# Nanobody substitutions against a VapC family toxin

The target was a type II toxin-antitoxin system VapC family toxin from Cyclobacterium.

Target sequence: MKYLIDTHILLWYMVGDNRITQDTQTKIENIDNTVFLSNASLWEIAIKLNIGKLKLKGSLTDLEEYLNQKGFIILEFNFEDLETLQTLPFHHQDPFDRMIVSQAKSKSLEIITNDIQVLKYFG

Starting nanobody, numbered sequentially: QVQLVESGGGLVQAGGSLRLSCAASGNILAIKSEGWYRQTPGSQRELVATIDYDVLTGAGNTNYVDSVKGRFTISGDNAKNTVYLQMSSLKPEDTAVYYCNLNALSVPKGGIYDYWGQGTQVTVSS

A model of the two together, with the target as the first chain:
């Protein structure tokens, strides 16, 4: 299976937060699955670190090493993703979530999220 | 390698004050919680005070054992990688070895683990 996780799922997974379900943890850790992380999530993390809204101690280089260690594949957006974003219904306003949704749709990835607003994009 | 070093313990008269410090070093990517525990000989290590962090908001939620509420204050200094325990109105029953605890994600281990300091003795005389 090919999954795209959102920013909250990544951060909760990293710290073992109880808001991660056992089903979600199994999907991320199963060696037969491919788990993607959008570069939009990385951009969001960098902004939150800059403005003090995120409690990470290490550098972004340390985060990159952790992501590689865990086998996450970084997904860069392209013009096909942007074309999808341009036509995306406006269920909410978060630009990082909307980019992640667009990438999931254009690349036929199953999104992992707890956000009801994000789930609306998938019917 | 993550290391925790406590300082600030010692002998103090009842009613007095001490400030414990715990400095963390090593490749820490995220802190889930930090705190102080204490132990007397023949007893289990007991929680004194903790700060639990929400990774999404950065907000810290403090918890204290009832016997120290209003007398002890836990605080963190992110810039110094240090957690403090300000102890006031000390009583002889506060006598114990105090241990710093960090529940944290380290890059070399790739997971959340508990890290402990060596302990610092606090002795409160009557």
């Amino acid at each position: 299976m090919k999954y795209l996780i959102d920013t909250h799922i990544l951060l909760w997974y990293m710290v073992g937060d109880n808001r991660i379900t056992q089903d979600t943890q199994t999907k991320i850790e199963n060696i037969d699955n491919t788990v993607f992380l959008s570069n939009a999530s990385l951009w969001e993390i960098a902004i939150k670190l800059n403005i003090g809204k995120l409690k990470l101690k290490g550098s972004l280089t340390d985060l990159e090493e952790y992501l590689n260690q865990k086998g996450f594949i970084i997904l860069e957006f392209n013009f096909e993703d942007l074309e999808t974003l341009q036509t995306l219904p406006f269920h909410h306003q978060d630009p990082f979530d909307r980019m992640i949704v667009s990438q999931a749709k254009s690349k036929s990835l199953e999104i992992i999220t707890n956000d009801i607003q994000v789930l609306k994009y998938f019917g | 390698q993550v290391q925790l070093v406590e300082s600030g313990g010692g002998l103090v008269q009842a009613g007095g004050s001490l400030r414990l410090s715990c400095a963390a070093s090593g490749n820490i990517l995220a802190i889930k919680s930090e705190g102080w525990y204490r132990q007397t000989p023949g007893s289990q290590r007991e929680l004194v005070a903790t700060i639990d962090y929400d990774v999404l908001t950065g907000a810290g939620n403090t918890n204290y054992v009832d016997s120290v509420k209003g007398r002890f204050t836990i605080s963190g200094d992110n810039a110094k990688n240090t957690v403090y325990l300000q102890m006031s109105s000390l009583k002889p029953e506060d006598t114990a070895v105090y241990y710093c605890n960090l529940n944290a994600l380290s890059v070399p281990k790739g997971g959340i683990y508990d890290y402990w300091g060596q302990g610092t003795q606090v002795t409160v005389s009557s």

All structures and binding effects described here are model predictions, and none is an experimental finding.

## CDR2 and neighbouring positions

Step 1 combined V55→I in the binder's CDR2 with P108→A in CDR3. The variant was a keeper, predicted to bind better than the starting design. V55 had rested on target L11 and V15. Isoleucine, one carbon longer and still β-branched, kept both, reached target K55 and L56, and gained a backbone hydrogen bond with K55. P108 had only grazed target Q69, and alanine made no lasting contact. The fuller fit at 55 was the likelier cause, though the substitutions were not separated. Both were carried forward in the parent, the best design so far.

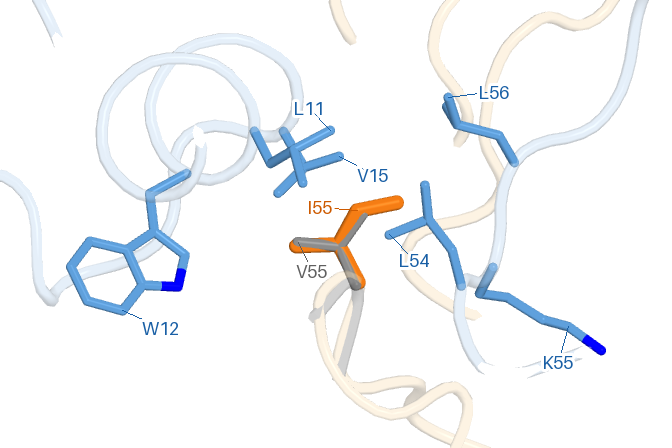
V55→I among target L11, W12, V15, L54, K55 and L56, with the old side chain gray, the new one orange and target residues blue. Each close-up shows one of several predicted models, with close polar atoms joined by dashes; only those that persist from model to model count as bonds in the text.

Step 2 made I55→L. Set against the parent, this variant was a weaker predicted binder. Leucine still touched target V15 and K55 but lost L11, L56 and the backbone bond to K55. Binder K32 also lost its hydrogen bond to the backbone of target G16. Since the two side chains are isomers, the site appeared to care about where the chain branched.

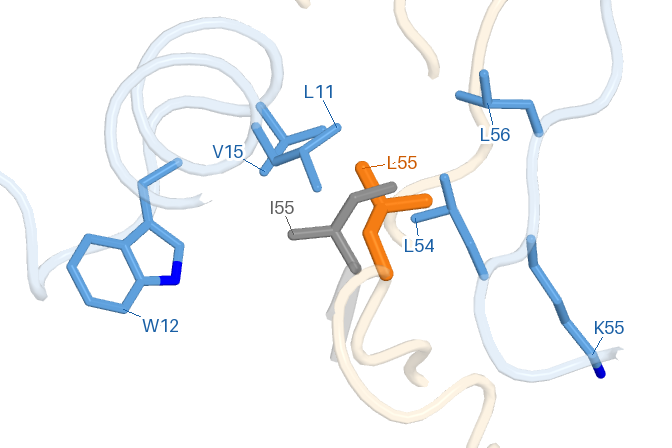
I55→L beside target L11, W12, V15, L54, K55 and L56.

Step 3 paired I28→L in CDR1 with T57→M in CDR2. The predicted affinity was lower than the parent's. Position 28 kept its backbone bond with target G58, while methionine gave up threonine's faint contact with target K53. Nearby, binder Y53 and I55 stopped packing against target K55, and binder D54 came close to the like-charged target D17. These CDR2 changes may have outweighed a new contact between binder I55 and target L54.

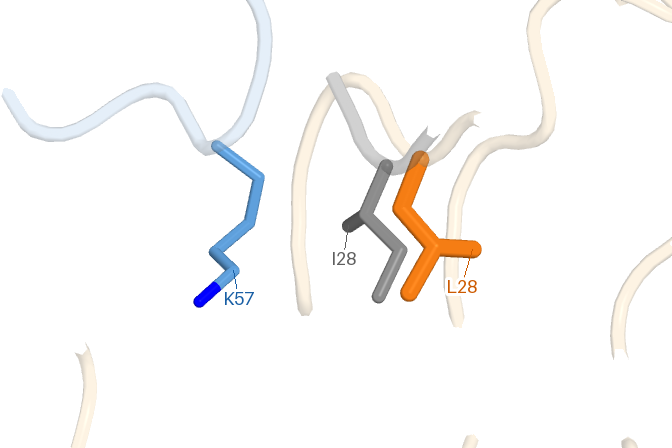
I28→L next to target K57.

Step 4 brought I28→Q and CDR2's Y53→H. Introduced into the parent, they produced a predicted loss in binding. The bond from position 28 to target G58 survived again, as a main-chain bond can. Tyrosine had lain against target K55, whose long aliphatic stem suits an aromatic ring, but the smaller histidine made no steady contact. Binder I55 also lost its packing and backbone bond with that lysine. This pointed toward position 53, without isolating it.

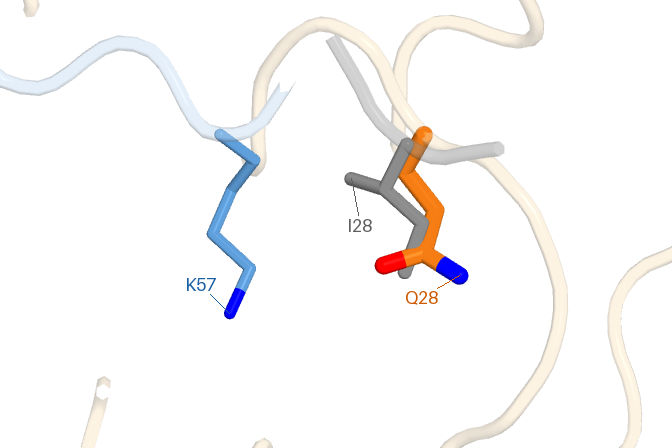
I28→Q next to target K57.

## Around target M14 and V15

Step 5 introduced L105→I into CDR3, giving a compromised predicted affinity. Isoleucine kept leucine's contacts with target M14 and Y66 and added V15, so local packing did not explain the result. Some contacts formed elsewhere, but binder L29 left target L56, K32 lost target G16, and Y53 left target K55. Branching nearer the backbone may have shifted how the other loops sat.

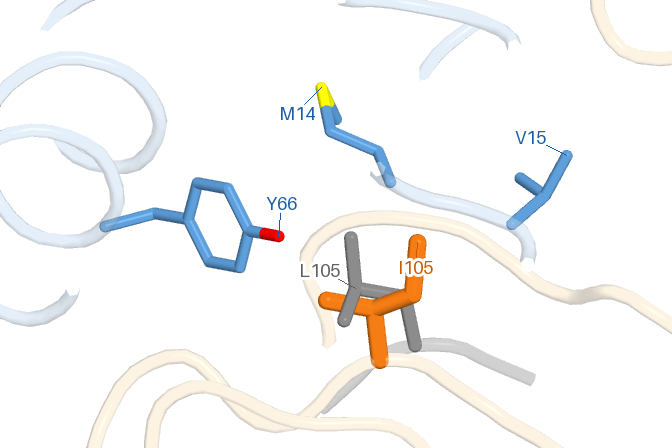
L105→I against target M14, V15 and Y66.

The short version for step 6, I31→E in CDR1 with I55→F: worse predicted binding. Glutamate kept isoleucine's packing on target K57 and added a salt bridge to it. Phenylalanine retained target L11, V15 and L56 and reached L54, but lost both the packing and the backbone bond with K55. The three distant contacts lost in step 5 disappeared here too. The ring plausibly fitted poorly enough to outweigh the new charge pair, although E31 was never assessed alone.

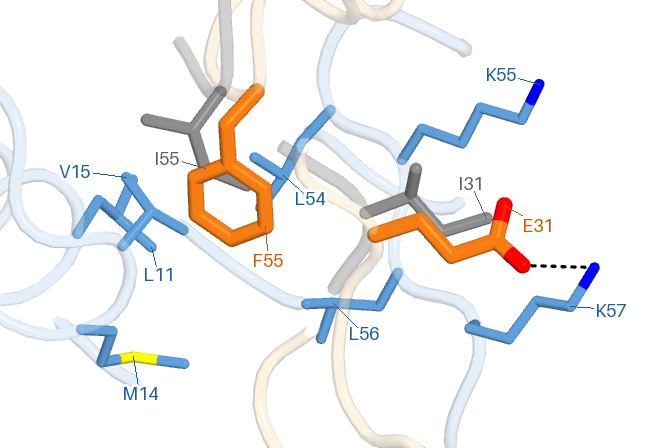
I55→F and I31→E with target L11, M14, V15, L54, K55, L56 and K57.

Step 7 made I55→W. The variant was a clear drop, predicted to bind far worse. No reliable pose emerged, so there were no new contacts to compare. The indole was probably too bulky for the space isoleucine occupied among target L11, V15, K55 and L56.

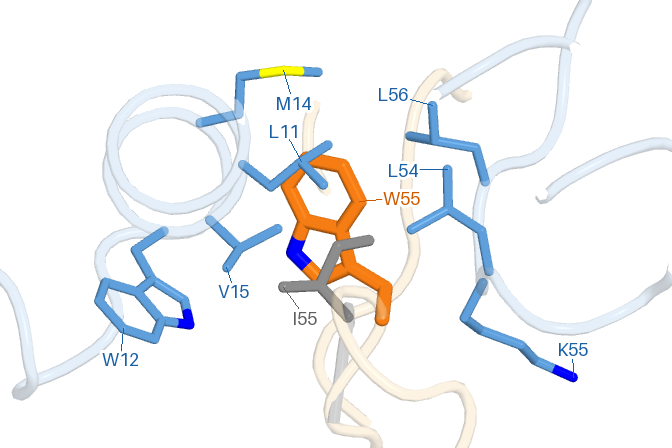
I55→W laid onto the parent's pose, near target L11, W12, M14, V15, L54, K55 and L56.

## CDR3 and the target's H8, L11 and W12 patch

Step 8 combined N27→S in CDR1 with L56→F in CDR2. Set against the parent, the variant was a roughly equivalent predicted binder. Serine, like asparagine, only brushed target D62. Binder L56 had covered target H8, L11 and W12, and phenylalanine kept the last two while trading H8 for L54. With gains and losses elsewhere as well, this hydrophobic patch seemed to accept a ring without rewarding it. The parent was retained.

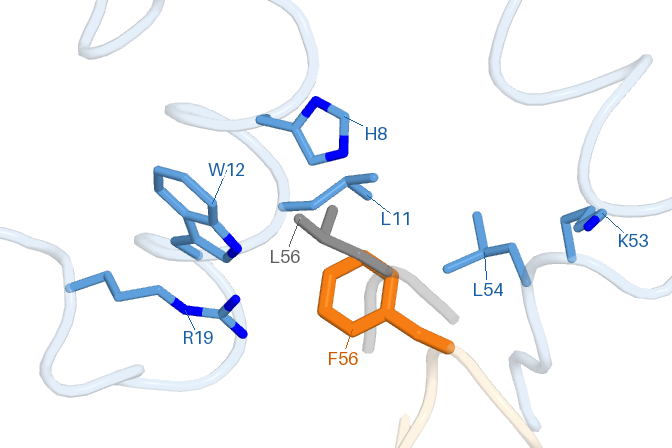
L56→F with target H8, L11, W12, R19, K53 and L54.

Step 9 paired T57→D with G110→L in CDR3. The modelled affinity was about the same as the parent's. Aspartate swapped a faint contact with target K53 for one with K55, forming no salt bridge. Leucine preserved glycine's backbone bond to target K70 and added packing on Y66 and Q69. However, binder V107 lost its bond to Q69, binder L56 left target L11, and binder D54 approached target D17. The effects may have cancelled, and neither substitution was kept.

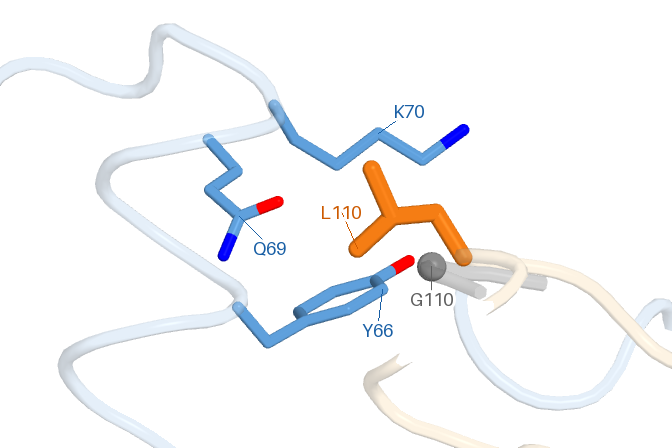
G110→L beside target Y66, Q69 and K70.

Step 10 brought L56→V and CDR3's S106→T. In the parent, they produced a predicted gain in binding. Valine reached the same target H8, L11 and W12 as leucine with one carbon fewer, and neither residue at 106 engaged the target steadily. Binder I55 even lost side-chain packing on target K55 and L56, though its backbone bond remained. The contacts did not explain the gain; the two β-branched residues might have steadied their loops. Both entered the new parent.

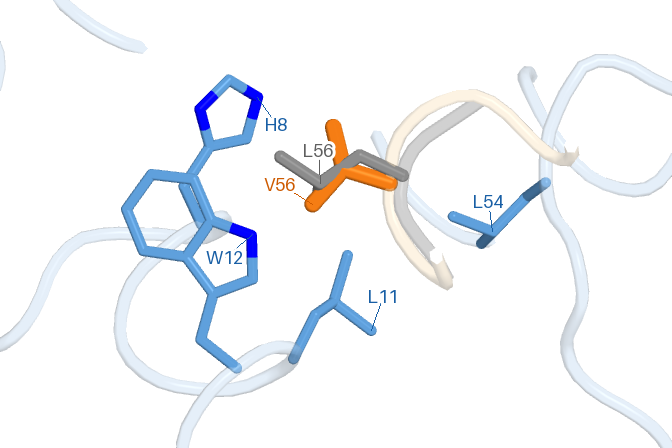
L56→V against target H8, L11, W12 and L54.

Step 11 introduced K109→E and I112→V into CDR3, leaving the predicted affinity roughly conserved. Position 109 had no steady target contact with either charge, and valine sat on target V15 as isoleucine had. That contact apparently did not need the extra carbon. The parent stayed unchanged.

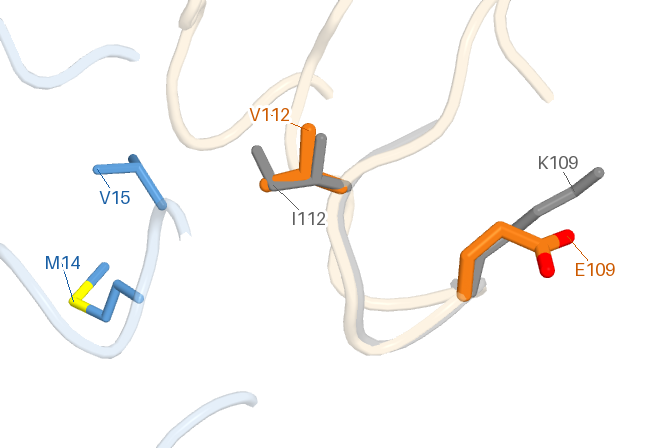
I112→V and K109→E, shown with target M14 and V15.

## Across the three loops

The short version for step 12, L29→Y in CDR1: likely worse binding, by prediction. Leucine had nestled among target M14, L56, D62, L63 and Y66 while its backbone bonded to K57. Tyrosine kept most of this, adding contact with G58 and a hydrogen bond to the S59 backbone, but lost Y66. Binder N27 also lost a hydrogen bond to target D62, and binder I55 its backbone bond with target K55. The longer side chain probably found room at the expense of bonds elsewhere.

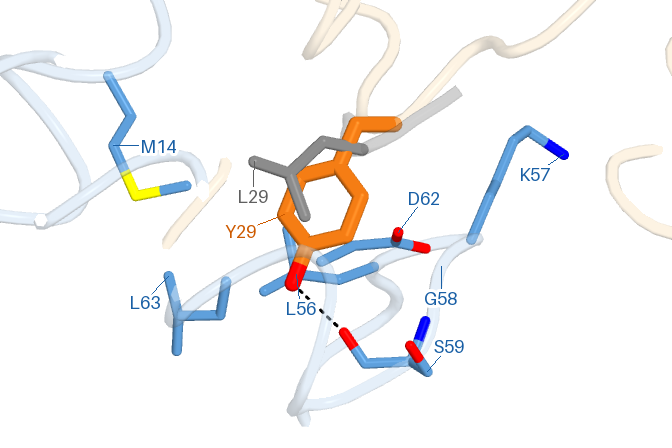
L29→Y among target M14, L56, K57, G58, S59, D62 and L63.

Step 13 combined N103→E with I112→V, both in CDR3. The variant brought no real predicted gain or loss and was not adopted. Neither residue at 103 held a target contact, and valine again preserved the packing on target V15. Together with step 11, this suggested that either aliphatic residue served at 112.

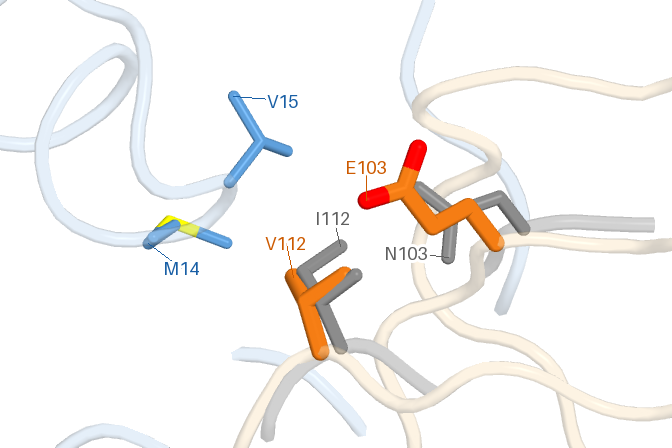
I112→V and N103→E, shown with target M14 and V15.

Step 14 returned to I55→W, now alongside binder V56 and T106. Set against this parent, the variant was a far weaker predicted binder. This time there was a pose to inspect: tryptophan touched target M14 and L56 as well as isoleucine's partners L11 and V15. Yet the backbone bond with target K55 was gone, and binder Y53 no longer lay against that lysine. Leucine and phenylalanine had forfeited the same bond, suggesting that a side chain here had to fit while letting the two backbones meet.

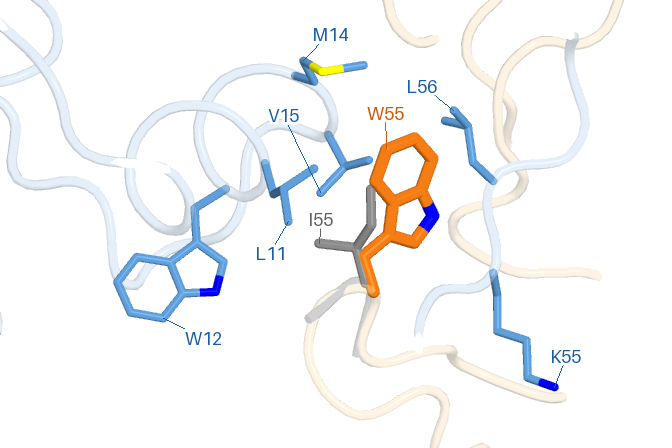
I55→W among target L11, W12, M14, V15, K55 and L56.

Step 15 made G111→R in CDR3. The predicted affinity was higher than the parent's. Neither glycine nor arginine contacted the target steadily, so the contacts offered no explanation. Replacing glycine may have restricted the loop's flexibility, or the charge may have acted at a distance. R111 was carried forward.

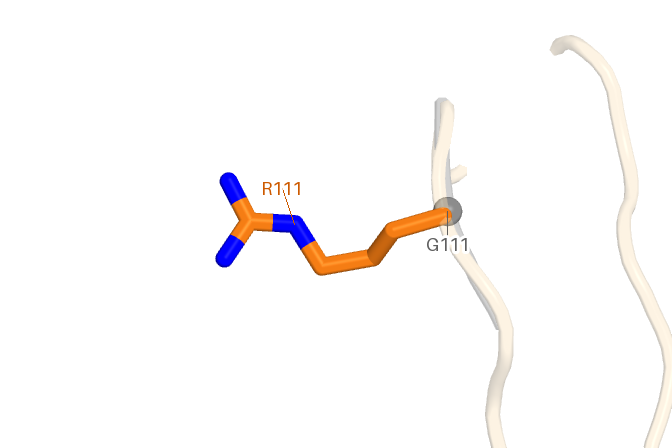
G111→R, with no target residue near enough to be drawn.

Step 16 paired L29→Y with Y53→R. Introduced into the parent, they produced a large predicted loss in binding. Y29 again exchanged target Y66 for G58, this time without the bond to S59. Arginine abandoned tyrosine's packing on target K55, whose positive charge would make it an awkward neighbour. Backbone bonds from binder I28 to target G58 and from binder I55 to target K55 both disappeared. The loss exceeded that of L29→Y alone, hinting at a further cost from R53, although the parents differed.

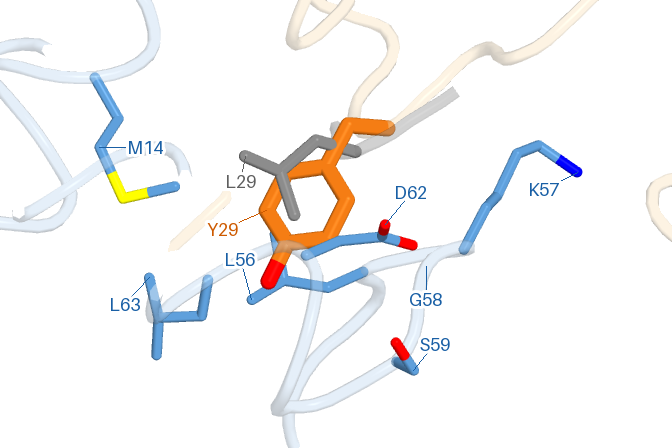
L29→Y among target M14, L56, K57, G58, S59, D62 and L63.

## What the target wants

The best design came from step 15 and carried V55→I, L56→V, S106→T, P108→A and G111→R. It had a confidently modelled interface and was predicted to bind far better than the starting nanobody.

Final sequence: QVQLVESGGGLVQAGGSLRLSCAASGNILAIKSEGWYRQTPGSQRELVATIDYDIVTGAGNTNYVDSVKGRFTISGDNAKNTVYLQMSSLKPEDTAVYYCNLNALTVAKGRIYDYWGQGTQVTVSS

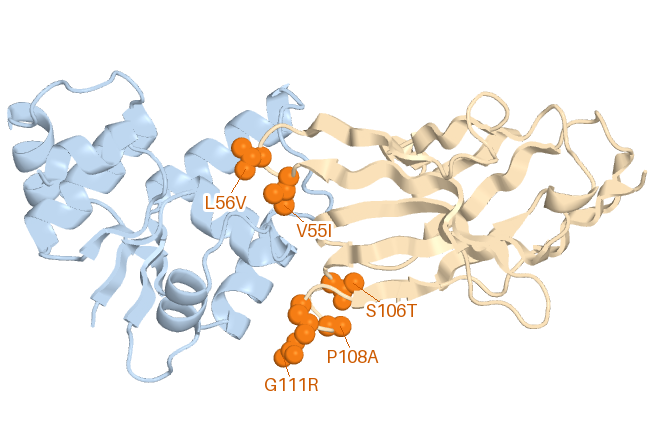
The final complex, with the target pale blue, the binder pale orange and the side chains that differ from the start as orange spheres.

The predictions favored compact aliphatic side chains on the target's hydrophobic surface: binder L29 among M14, L56, L63 and Y66, binder I55 on L11 and V15, and binder V56 on H8, L11 and W12. They preferred leucine to isoleucine at binder 105, against target M14 and Y66, and accepted isoleucine or valine at 112. Tyrosine at 53, lying on target K55, was best left in place, though it was only replaced in combinations.

Polar contacts framed this packing. Binder I28, L29 and I55 made backbone bonds with target G58, K57 and K55 respectively, and every variant that lost the K55 bond was predicted to bind worse. Binder D54 paired with target R19, K32 bonded to the backbone of target V15 and G16, and framework N78 and N81 engaged target K57. In CDR3, the binder backbone at 107 and 110 held target Q69 and K70. The predictions also favored R111 and the pairs that included T106 and A108, although none of these three steadily touched the target.

The substitutions to avoid, on these predictions, were aromatic rings or leucine at binder 55, tyrosine at 29, isoleucine at 105, and probably histidine or arginine at 53. An added salt bridge or extra packing was a poor guide whenever it came at the cost of the backbone pairing.